Target, a ferritin/DPS domain-containing protein from an unclassified Bacteriovorax (possibly one domain of the full protein): MSSSQLLRLLQADAQVFYFKLHNLHWNVTGMMFAPIHEKTEVFYNEFAVIFDDLAERQLQLHSRPVVTIKDSLEMSRIIETNEEKFTAEQVVNYLIDDLNHFHKEFKKLSDISENDSTTQSYADDKLAWLEKELWILRAMVS

Starting design, a 63-residue minibinder: NEREREREREEEYNRGFTLFLAMAEEGGDEKLVKEFRKEIEKIKDPEAREFFKKVLERFLKNQ

This is the structural model for those sequences.
Amino acid sequence: MSSSQLLRLLQADAQVFYFKLHNLHWNVTGMMFAPIHEKTEVFYNEFAVIFDDLAERQLQLHSRPVVTIKDSLEMSRIIETNEEKFTAEQVVNYLIDDLNHFHKEFKKLSDISENDSTTQSYADDKLAWLEKELWILRAMVS
Amino acid sequence: NEREREREREEEYNRGFTLFLAMAEEGGDEKLVKEFRKEIEKIKDPEAREFFKKVLERFLKNQ
Repeated sequence: MSSSQLLRLLQADAQVFYFKLHNLHWNVTGMMFAPIHEKTEVFYNEFAVIFDDLAERQLQLHSRPVVTIKDSLEMSRIIETNEEKFTAEQVVNYLIDDLNHFHKEFKKLSDISENDSTTQSYADDKLAWLEKELWILRAMVS
Repeated sequence: NEREREREREEEYNRGFTLFLAMAEEGGDEKLVKEFRKEIEKIKDPEAREFFKKVLERFLKNQ
């Protein structure tokens, strides 16, 4: 798999996750509502920056980014949910699962980009951010 | 009156996690950890207080 193909898959994932985070943001209830409501907003704002970064990197590499919602849904490995309400624990577990997916895929992007320091540096920065957030989220559950 | 106790518990959990996230997002330095421990001891519900002690313990252990 080329780095451009993986950038495209990651963009689709980030776009789907952006929308999924809004459902989690709107519909979290219970004891940890306020901090989780705020945390999911921080995350969807970060992933909006991420999917734009991924699209523009593809253009810089002379590749075509994902430009429709339909293609994003077809390509993405993020599993959406249509639940009407979530406990904060459910939200945190969804976040952990999906951030683990992004960590795995950005690690793969870093590994295949050893001759493209710009893409590799970007992937490594995302890995550092994901590792910090996963560390925080994991402390919140169990 | 059971509703009032439930609301107070909810408020304590909301405040506790808000304070935890603020400390953790700043990197959990020694000063912030000490401040968070003081806030945990102010929690009136003993189950919530123990819960946040475990949250802090996991956070510090996983660094």

The site comprised two stretches of the target, Met31 to Lys39 and Lys132 to Ser142, each partly helix and partly loop. It offered hydrophobic side chains, exposed backbone groups and a few charges. The starting binder covered it with helix 1 and the end of helix 3. All structures were computed, and the effect of each mutation was inferred from those predictions, not measured. Each design was compared with the template, the best sequence up to that point.

## Design 1: p.Ala24Gly

Ala24, in binder helix 1, rested against target Ile136. The p.Ala24Gly mutation was likely a setback, and the template was kept. Glycine only grazed target Lys132 and Ile136, while several contacts shifted elsewhere. Removing the methyl group probably cost a snug hydrophobic contact, and glycine also tends to destabilize helices.

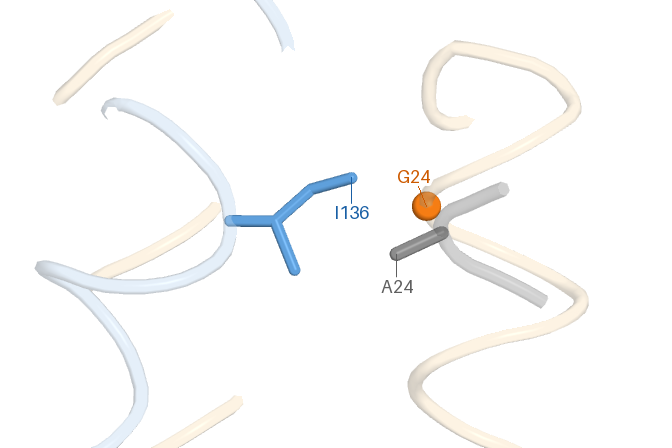
The p.Ala24Gly mutation beside target Ile136, with the old side chain gray, the new one orange and target residues blue. Each close-up shows one of several predicted models, with close polar atoms joined by dashes; only those that persist from model to model count as bonds in the text.

## Design 2: p.Glu25Thr

Glu25, in binder helix 1, formed a salt bridge with target Lys39, and its backbone hydrogen-bonded to target Lys132. Carrying p.Glu25Thr, the binder was predicted to attach less firmly, so Glu25 stayed. Threonine preserved the backbone bond but had no charge to pair with Lys39, the likely source of the loss.

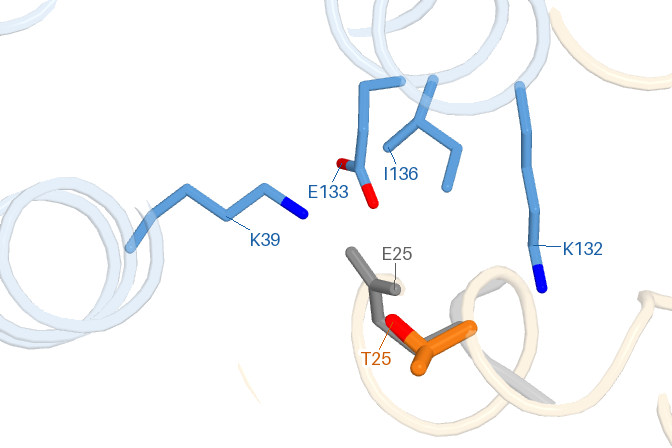
The p.Glu25Thr mutation with target Lys39, Lys132, Glu133 and Ile136.

## Design 3: p.Glu6Ala

Glu6, early in binder helix 1, just brushed target Met31. The p.Glu6Ala substitution was roughly neutral for predicted affinity and was not adopted. Alanine made no lasting contact, and binder Leu21 slipped off target Met140. Glu6 apparently lay too near the edge of the site to contribute much.

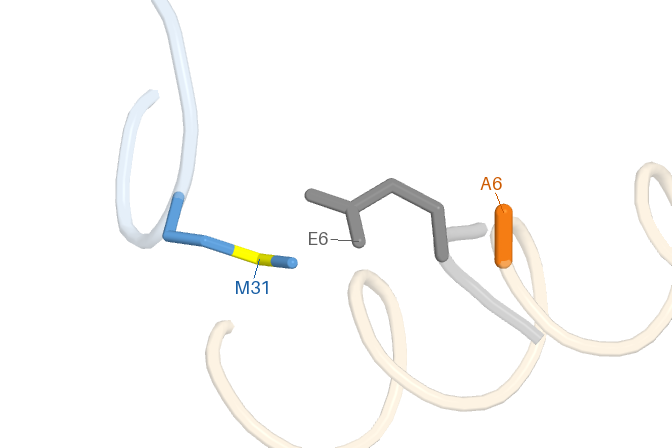
The p.Glu6Ala mutation near target Met31.

## Design 4: p.Phe20Tyr

Phe20, in binder helix 1, leaned on target Met140. The p.Phe20Tyr mutation was likely an improvement, and this design became the template. Tyrosine held on to Met140, added packing against target Ile136 and hydrogen-bonded to that residue's backbone. Its hydroxyl probably anchored the ring to a polar group that phenylalanine could not use.

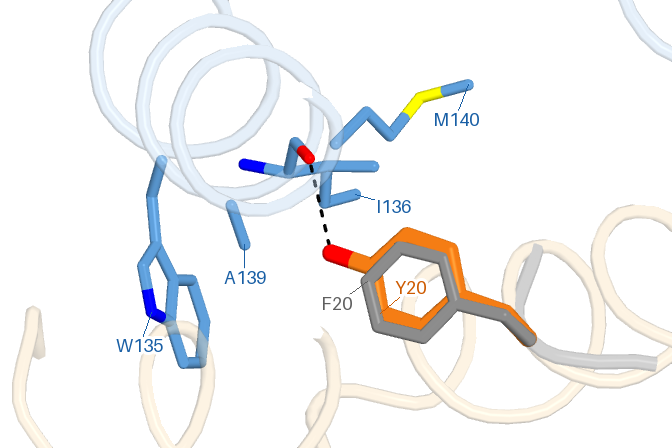
The p.Phe20Tyr mutation among target Trp135, Ile136, Ala139 and Met140.

## Design 5: p.Arg9Tyr

Arg9, in binder helix 1, lay against target Met31. With p.Arg9Tyr, the binder was expected to hold the target less firmly, and the mutation was dropped. Tyrosine still met Met31, but binder Glu10 lost its contact there, and binder Asn14 lost a hydrogen bond that the template made to the backbone of target Ala34. The rigid ring may have nudged this end of the helix out of place.

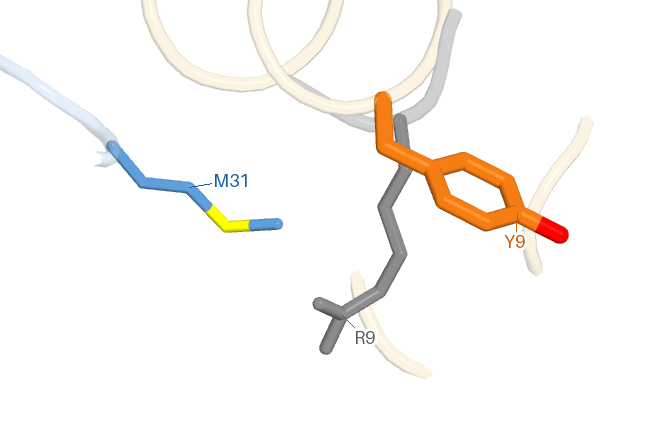
The p.Arg9Tyr mutation beside target Met31.

## Design 6: p.Lys42Arg

Lys42, in binder helix 2, had no consistent contact with the target. The p.Lys42Arg substitution left predicted affinity about the same, and the template stood. Arginine did not engage the target either, so exchanging one positive side chain for another here presumably changed little.

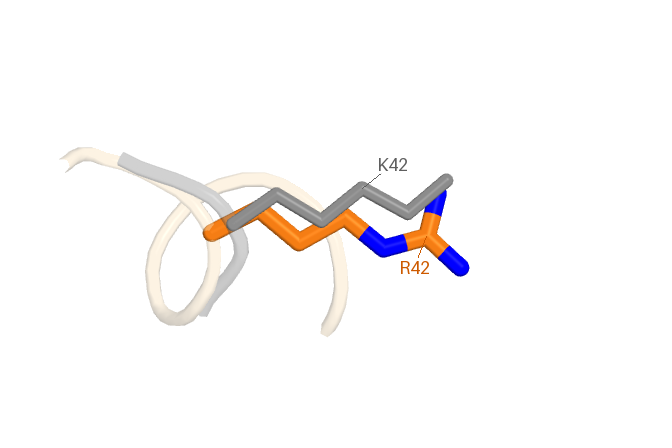
The p.Lys42Arg mutation, with no target residue close enough to be drawn.

## Design 7: p.Leu21Asp

Leu21, in binder helix 1, sat against target Pro35 and Met140. The p.Leu21Asp mutation was likely a major setback and was discarded. The variant could not be placed reliably on the target, so its contacts were unknown. A carboxylate facing this hydrophobic patch would give up water for little in return, a plausible cause.

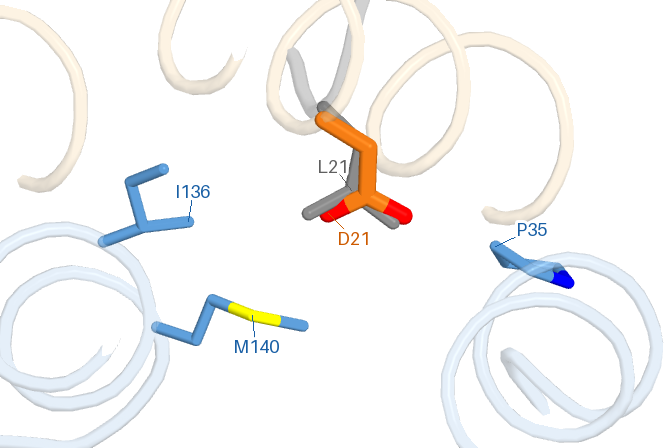
The p.Leu21Asp variant laid onto the template's pose, with target Pro35, Ile136 and Met140.

## Design 8: p.Phe17Val

Phe17, in binder helix 1, contacted target Met32, Pro35 and Met140. Carrying p.Phe17Val, the binder was predicted to attach much more firmly, and it became the template, with Tyr20 retained. Valine reached the same partners. In addition, binder Tyr13 and Phe51 now met target Met32, and binder Glu25 met target Ile136. The phenyl ring may have propped the surfaces apart, whereas the smaller side chain let its neighbors settle in.

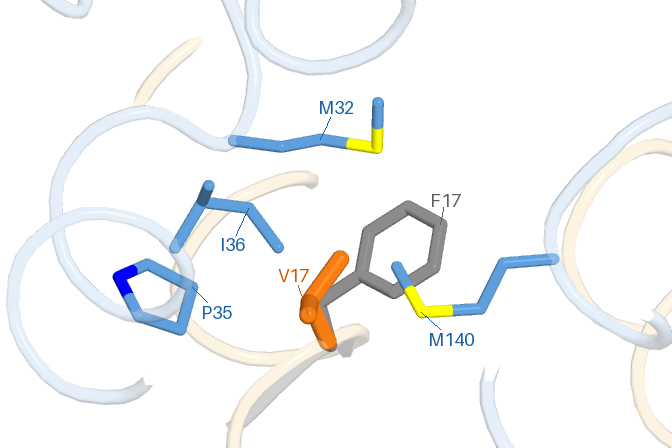
The p.Phe17Val mutation with target Met32, Pro35, Ile36 and Met140.

## Design 9: p.Gln63Arg

Gln63, in the binder's terminal loop, rested on target Trp135. The p.Gln63Arg substitution made little difference to modelled affinity and was not carried forward. Arginine lay on the same tryptophan. Either long side chain could apparently supply this contact, with no evident benefit from a positive charge.

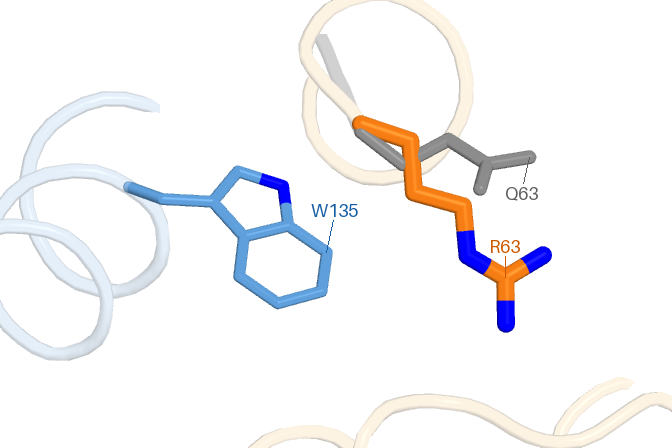
The p.Gln63Arg mutation beside target Trp135.

## Design 10: p.Asn14Phe

Asn14, in binder helix 1, packed against target Met32 and Pro35 and hydrogen-bonded to the backbone of target Phe33 and Ala34. The p.Asn14Phe mutation was likely a severe setback, so Asn14 remained. Phenylalanine touched Ala34 and Pro35 but made no hydrogen bonds. Farther along the helix, binder Val17 lost target Met140 and binder Glu25 lost target Ile136. The amide had probably fixed the helix against the target backbone, which a nonpolar side chain could not do.

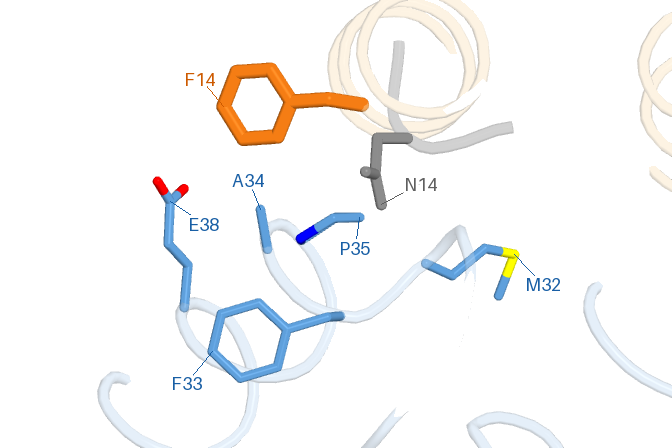
The p.Asn14Phe mutation with target Met32, Phe33, Ala34 and Pro35.

## Design 11: p.Arg9Glu

In the current template, binder Arg9 only skimmed target Met31. With p.Arg9Glu, the binder was expected to attach about as firmly as before, and Arg9 was kept. Glutamate packed against Met31. Charge seemed unimportant here, since flexible side chains of either sign served, although tyrosine had fared worse in an earlier template.

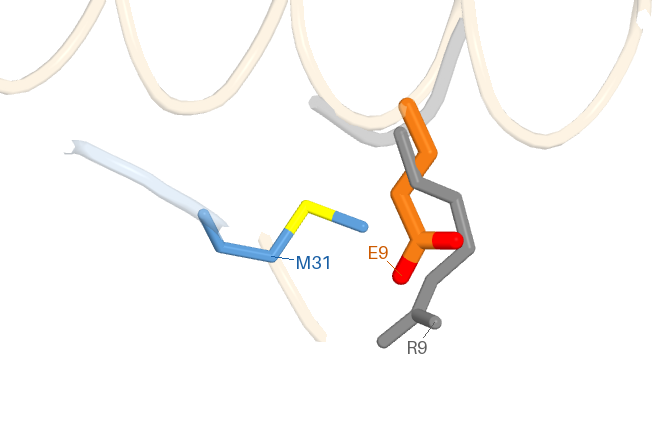
The p.Arg9Glu mutation beside target Met31.

## Design 12: p.Arg58Phe

Arg58, in binder helix 3, hydrogen-bonded to the backbone of target Ala139 and lay against Ala139 and Ser142. The p.Arg58Phe substitution sharply reduced predicted affinity and was rejected. No dependable bound arrangement emerged. Arginine is well suited to the exposed carbonyls where a helix ends, and phenylalanine has no donor to offer them, which may have left helix 3 poorly tethered.

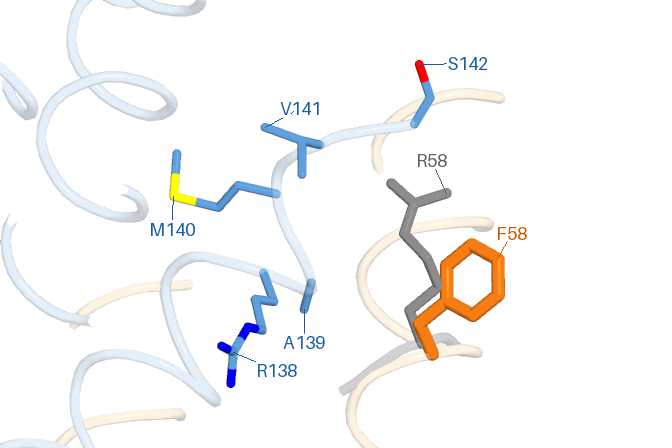
The p.Arg58Phe variant laid onto the template's pose, with target Arg138 through Ser142.

## Design 13: p.Tyr13Arg

Tyr13, in binder helix 1, covered target Met31 and Met32. The p.Tyr13Arg mutation was likely a step backward, and the template was unchanged. Arginine reached only Met31, and binder Val17 lost target Met140. A broad aromatic face probably suited the neighboring methionines better than a slender, charged chain.

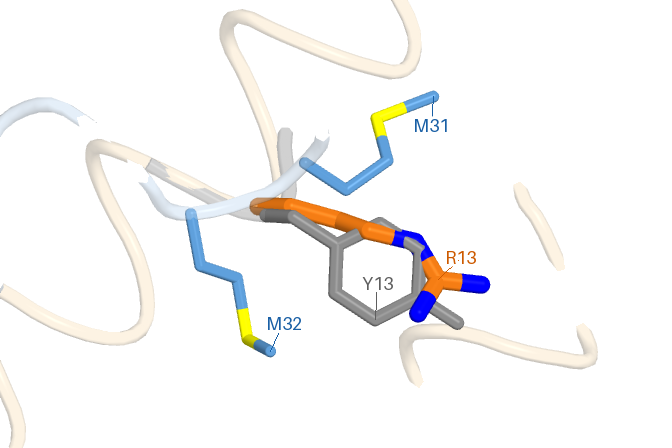
The p.Tyr13Arg mutation with target Met31 and Met32.

## Design 14: p.Glu25Asp

Binder Glu25 still paired with target Lys39 and bonded through its backbone to target Lys132. It also touched target Ile136 and sat near the like charge of target Glu133. Carrying p.Glu25Asp, the binder was predicted to attach with about equal firmness, so Glu25 stayed. Aspartate gave up the Ile136 contact but preserved the rest, including the salt bridge. Negative charge appeared to matter more than length.

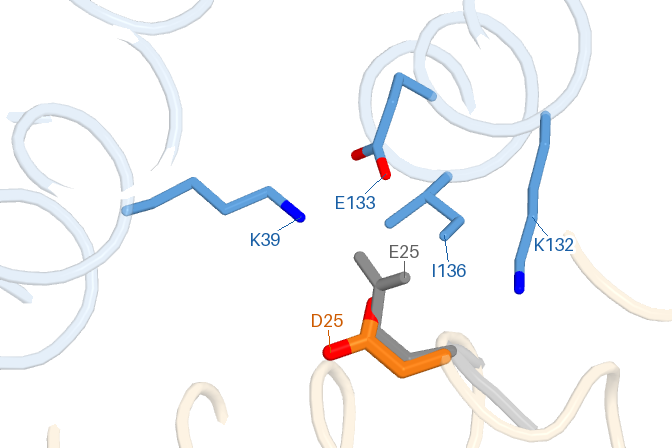
The p.Glu25Asp mutation with target Lys39, Lys132, Glu133 and Ile136.

## Design 15: p.Glu25Phe

The next mutation also replaced binder Glu25, the partner of target Lys39, Lys132 and Ile136. The p.Glu25Phe substitution greatly reduced modelled affinity and was set aside. Only the backbone bond to Lys132 survived. As with threonine, the missing salt bridge probably hurt, and a bulky nonpolar ring may have been especially ill suited to these charged surroundings.

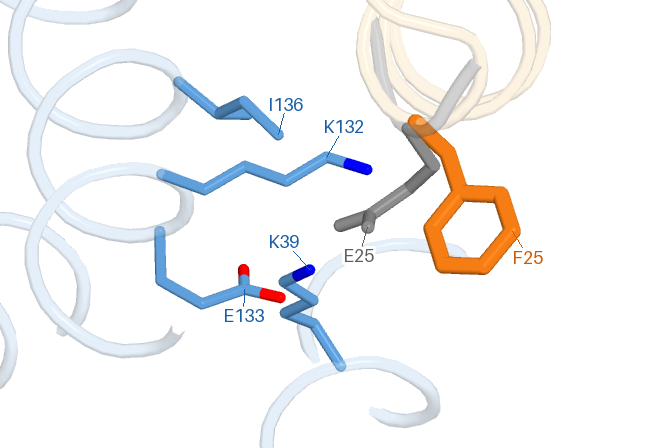
The p.Glu25Phe mutation with target Lys39, Lys132, Glu133 and Ile136.

## Design 16: p.Asn14Leu

Binder Asn14, which hydrogen-bonded to the backbone of target Phe33 and Ala34, was replaced with a side chain of similar shape. The p.Asn14Leu mutation was likely a large setback and was not kept. Leucine behaved like phenylalanine, touching Ala34 and Pro35 without hydrogen bonding, while binder Val17 and Glu25 lost the same contacts as before. Because leucine is much closer to asparagine in size, this pointed to the missing amide more than to bulk.

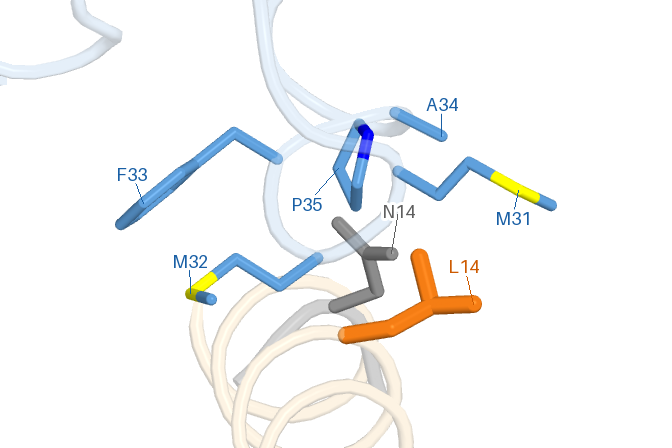
The p.Asn14Leu mutation with target Met31 through Pro35.

## Design 17: p.Ala24Arg

Binder Ala24 remained against target Ile136. With p.Ala24Arg, the binder was expected to attach far less firmly, and alanine was retained. The model found no convincing placement for this variant. A long, positive side chain probably lacked room against Ile136 and may have been repelled by nearby target lysines. Together with the glycine result, this suggested a space suited to a methyl group.

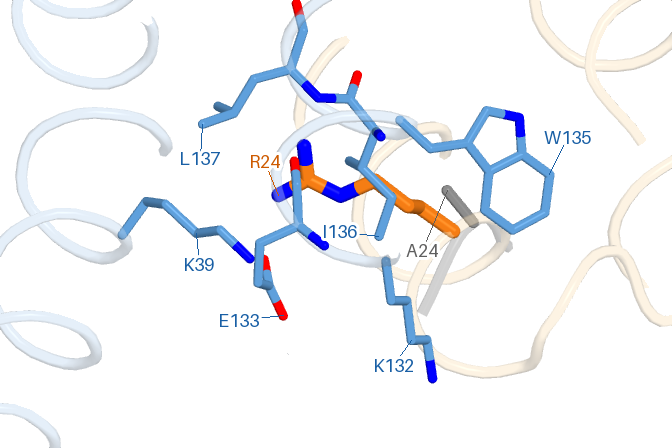
The p.Ala24Arg variant laid onto the template's pose, with target residues including Lys39, Lys132 and Ile136.

## Design 18: p.Leu21Phe

In the current template, binder Leu21 made only glancing contact with target Pro35, Ile136 and Met140. The p.Leu21Phe substitution enhanced predicted affinity, and this design became the template. Phenylalanine packed against all of those residues and also reached target Ile36 and Lys39. The ring probably filled a largely hydrophobic hollow that leucine had left partly empty, consistent with the poor showing of aspartate.

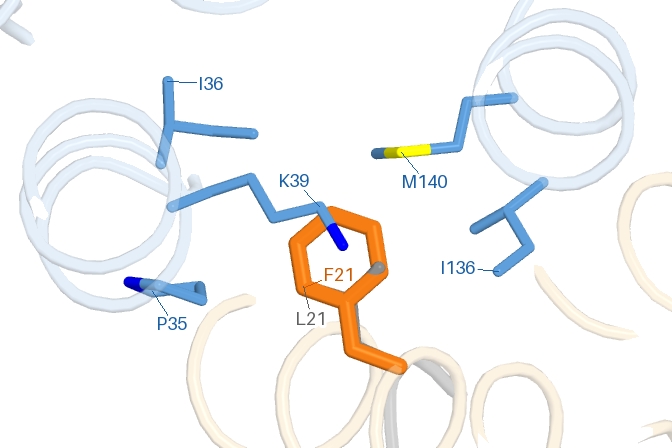
The p.Leu21Phe mutation among target Pro35, Ile36, Lys39, Ile136 and Met140.

## The resulting binder

The best design carried p.Phe17Val/p.Phe20Tyr/p.Leu21Phe. It was predicted to be far better than the start, and its interface was modelled with confidence.

Final sequence: NEREREREREEEYNRGVTLYFAMAEEGGDEKLVKEFRKEIEKIKDPEAREFFKKVLERFLKNQ

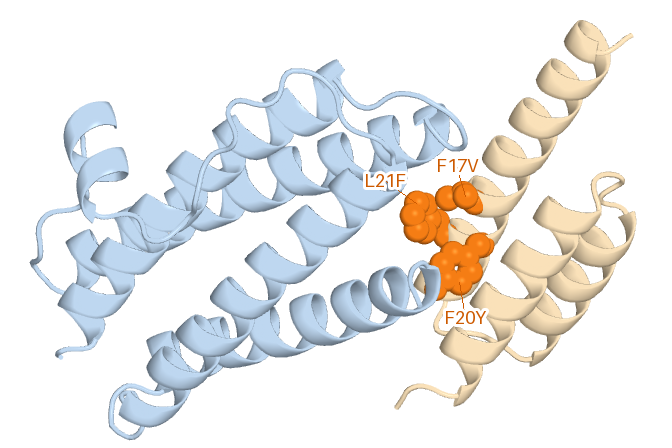
The whole final complex, with the target pale blue, the binder pale orange and the side chains that differ from the start as orange spheres.

## What the predictions favored

The predictions favored a hydrophobic center on binder helix 1, with side chains sized to their places: compact valine at 17 against target Met32, Pro35 and Met140, larger phenylalanine at 21 between the two target stretches, and alanine at 24 against target Ile136. An aromatic residue at binder position 13 suited target Met31 and Met32.

Around that center, they favored polar anchors. Binder Asn14 bonded to the backbone of target Phe33 and Ala34, Tyr20 to that of Ile136, and Arg58 to that of Ala139 and Val141. Binder position 25 did best with glutamate or aspartate facing target Lys39. Binder Phe51, Val55 and Phe59 added packing from helix 3 but were never varied, while positions 6, 42 and 63 tolerated the single replacement tried at each.

The computed results argued against nonpolar replacements at binder positions 14 and 58, an uncharged residue at 25, aspartate at 21, arginine at 13 or 24, glycine at 24, and an aromatic ring at 9 or 17.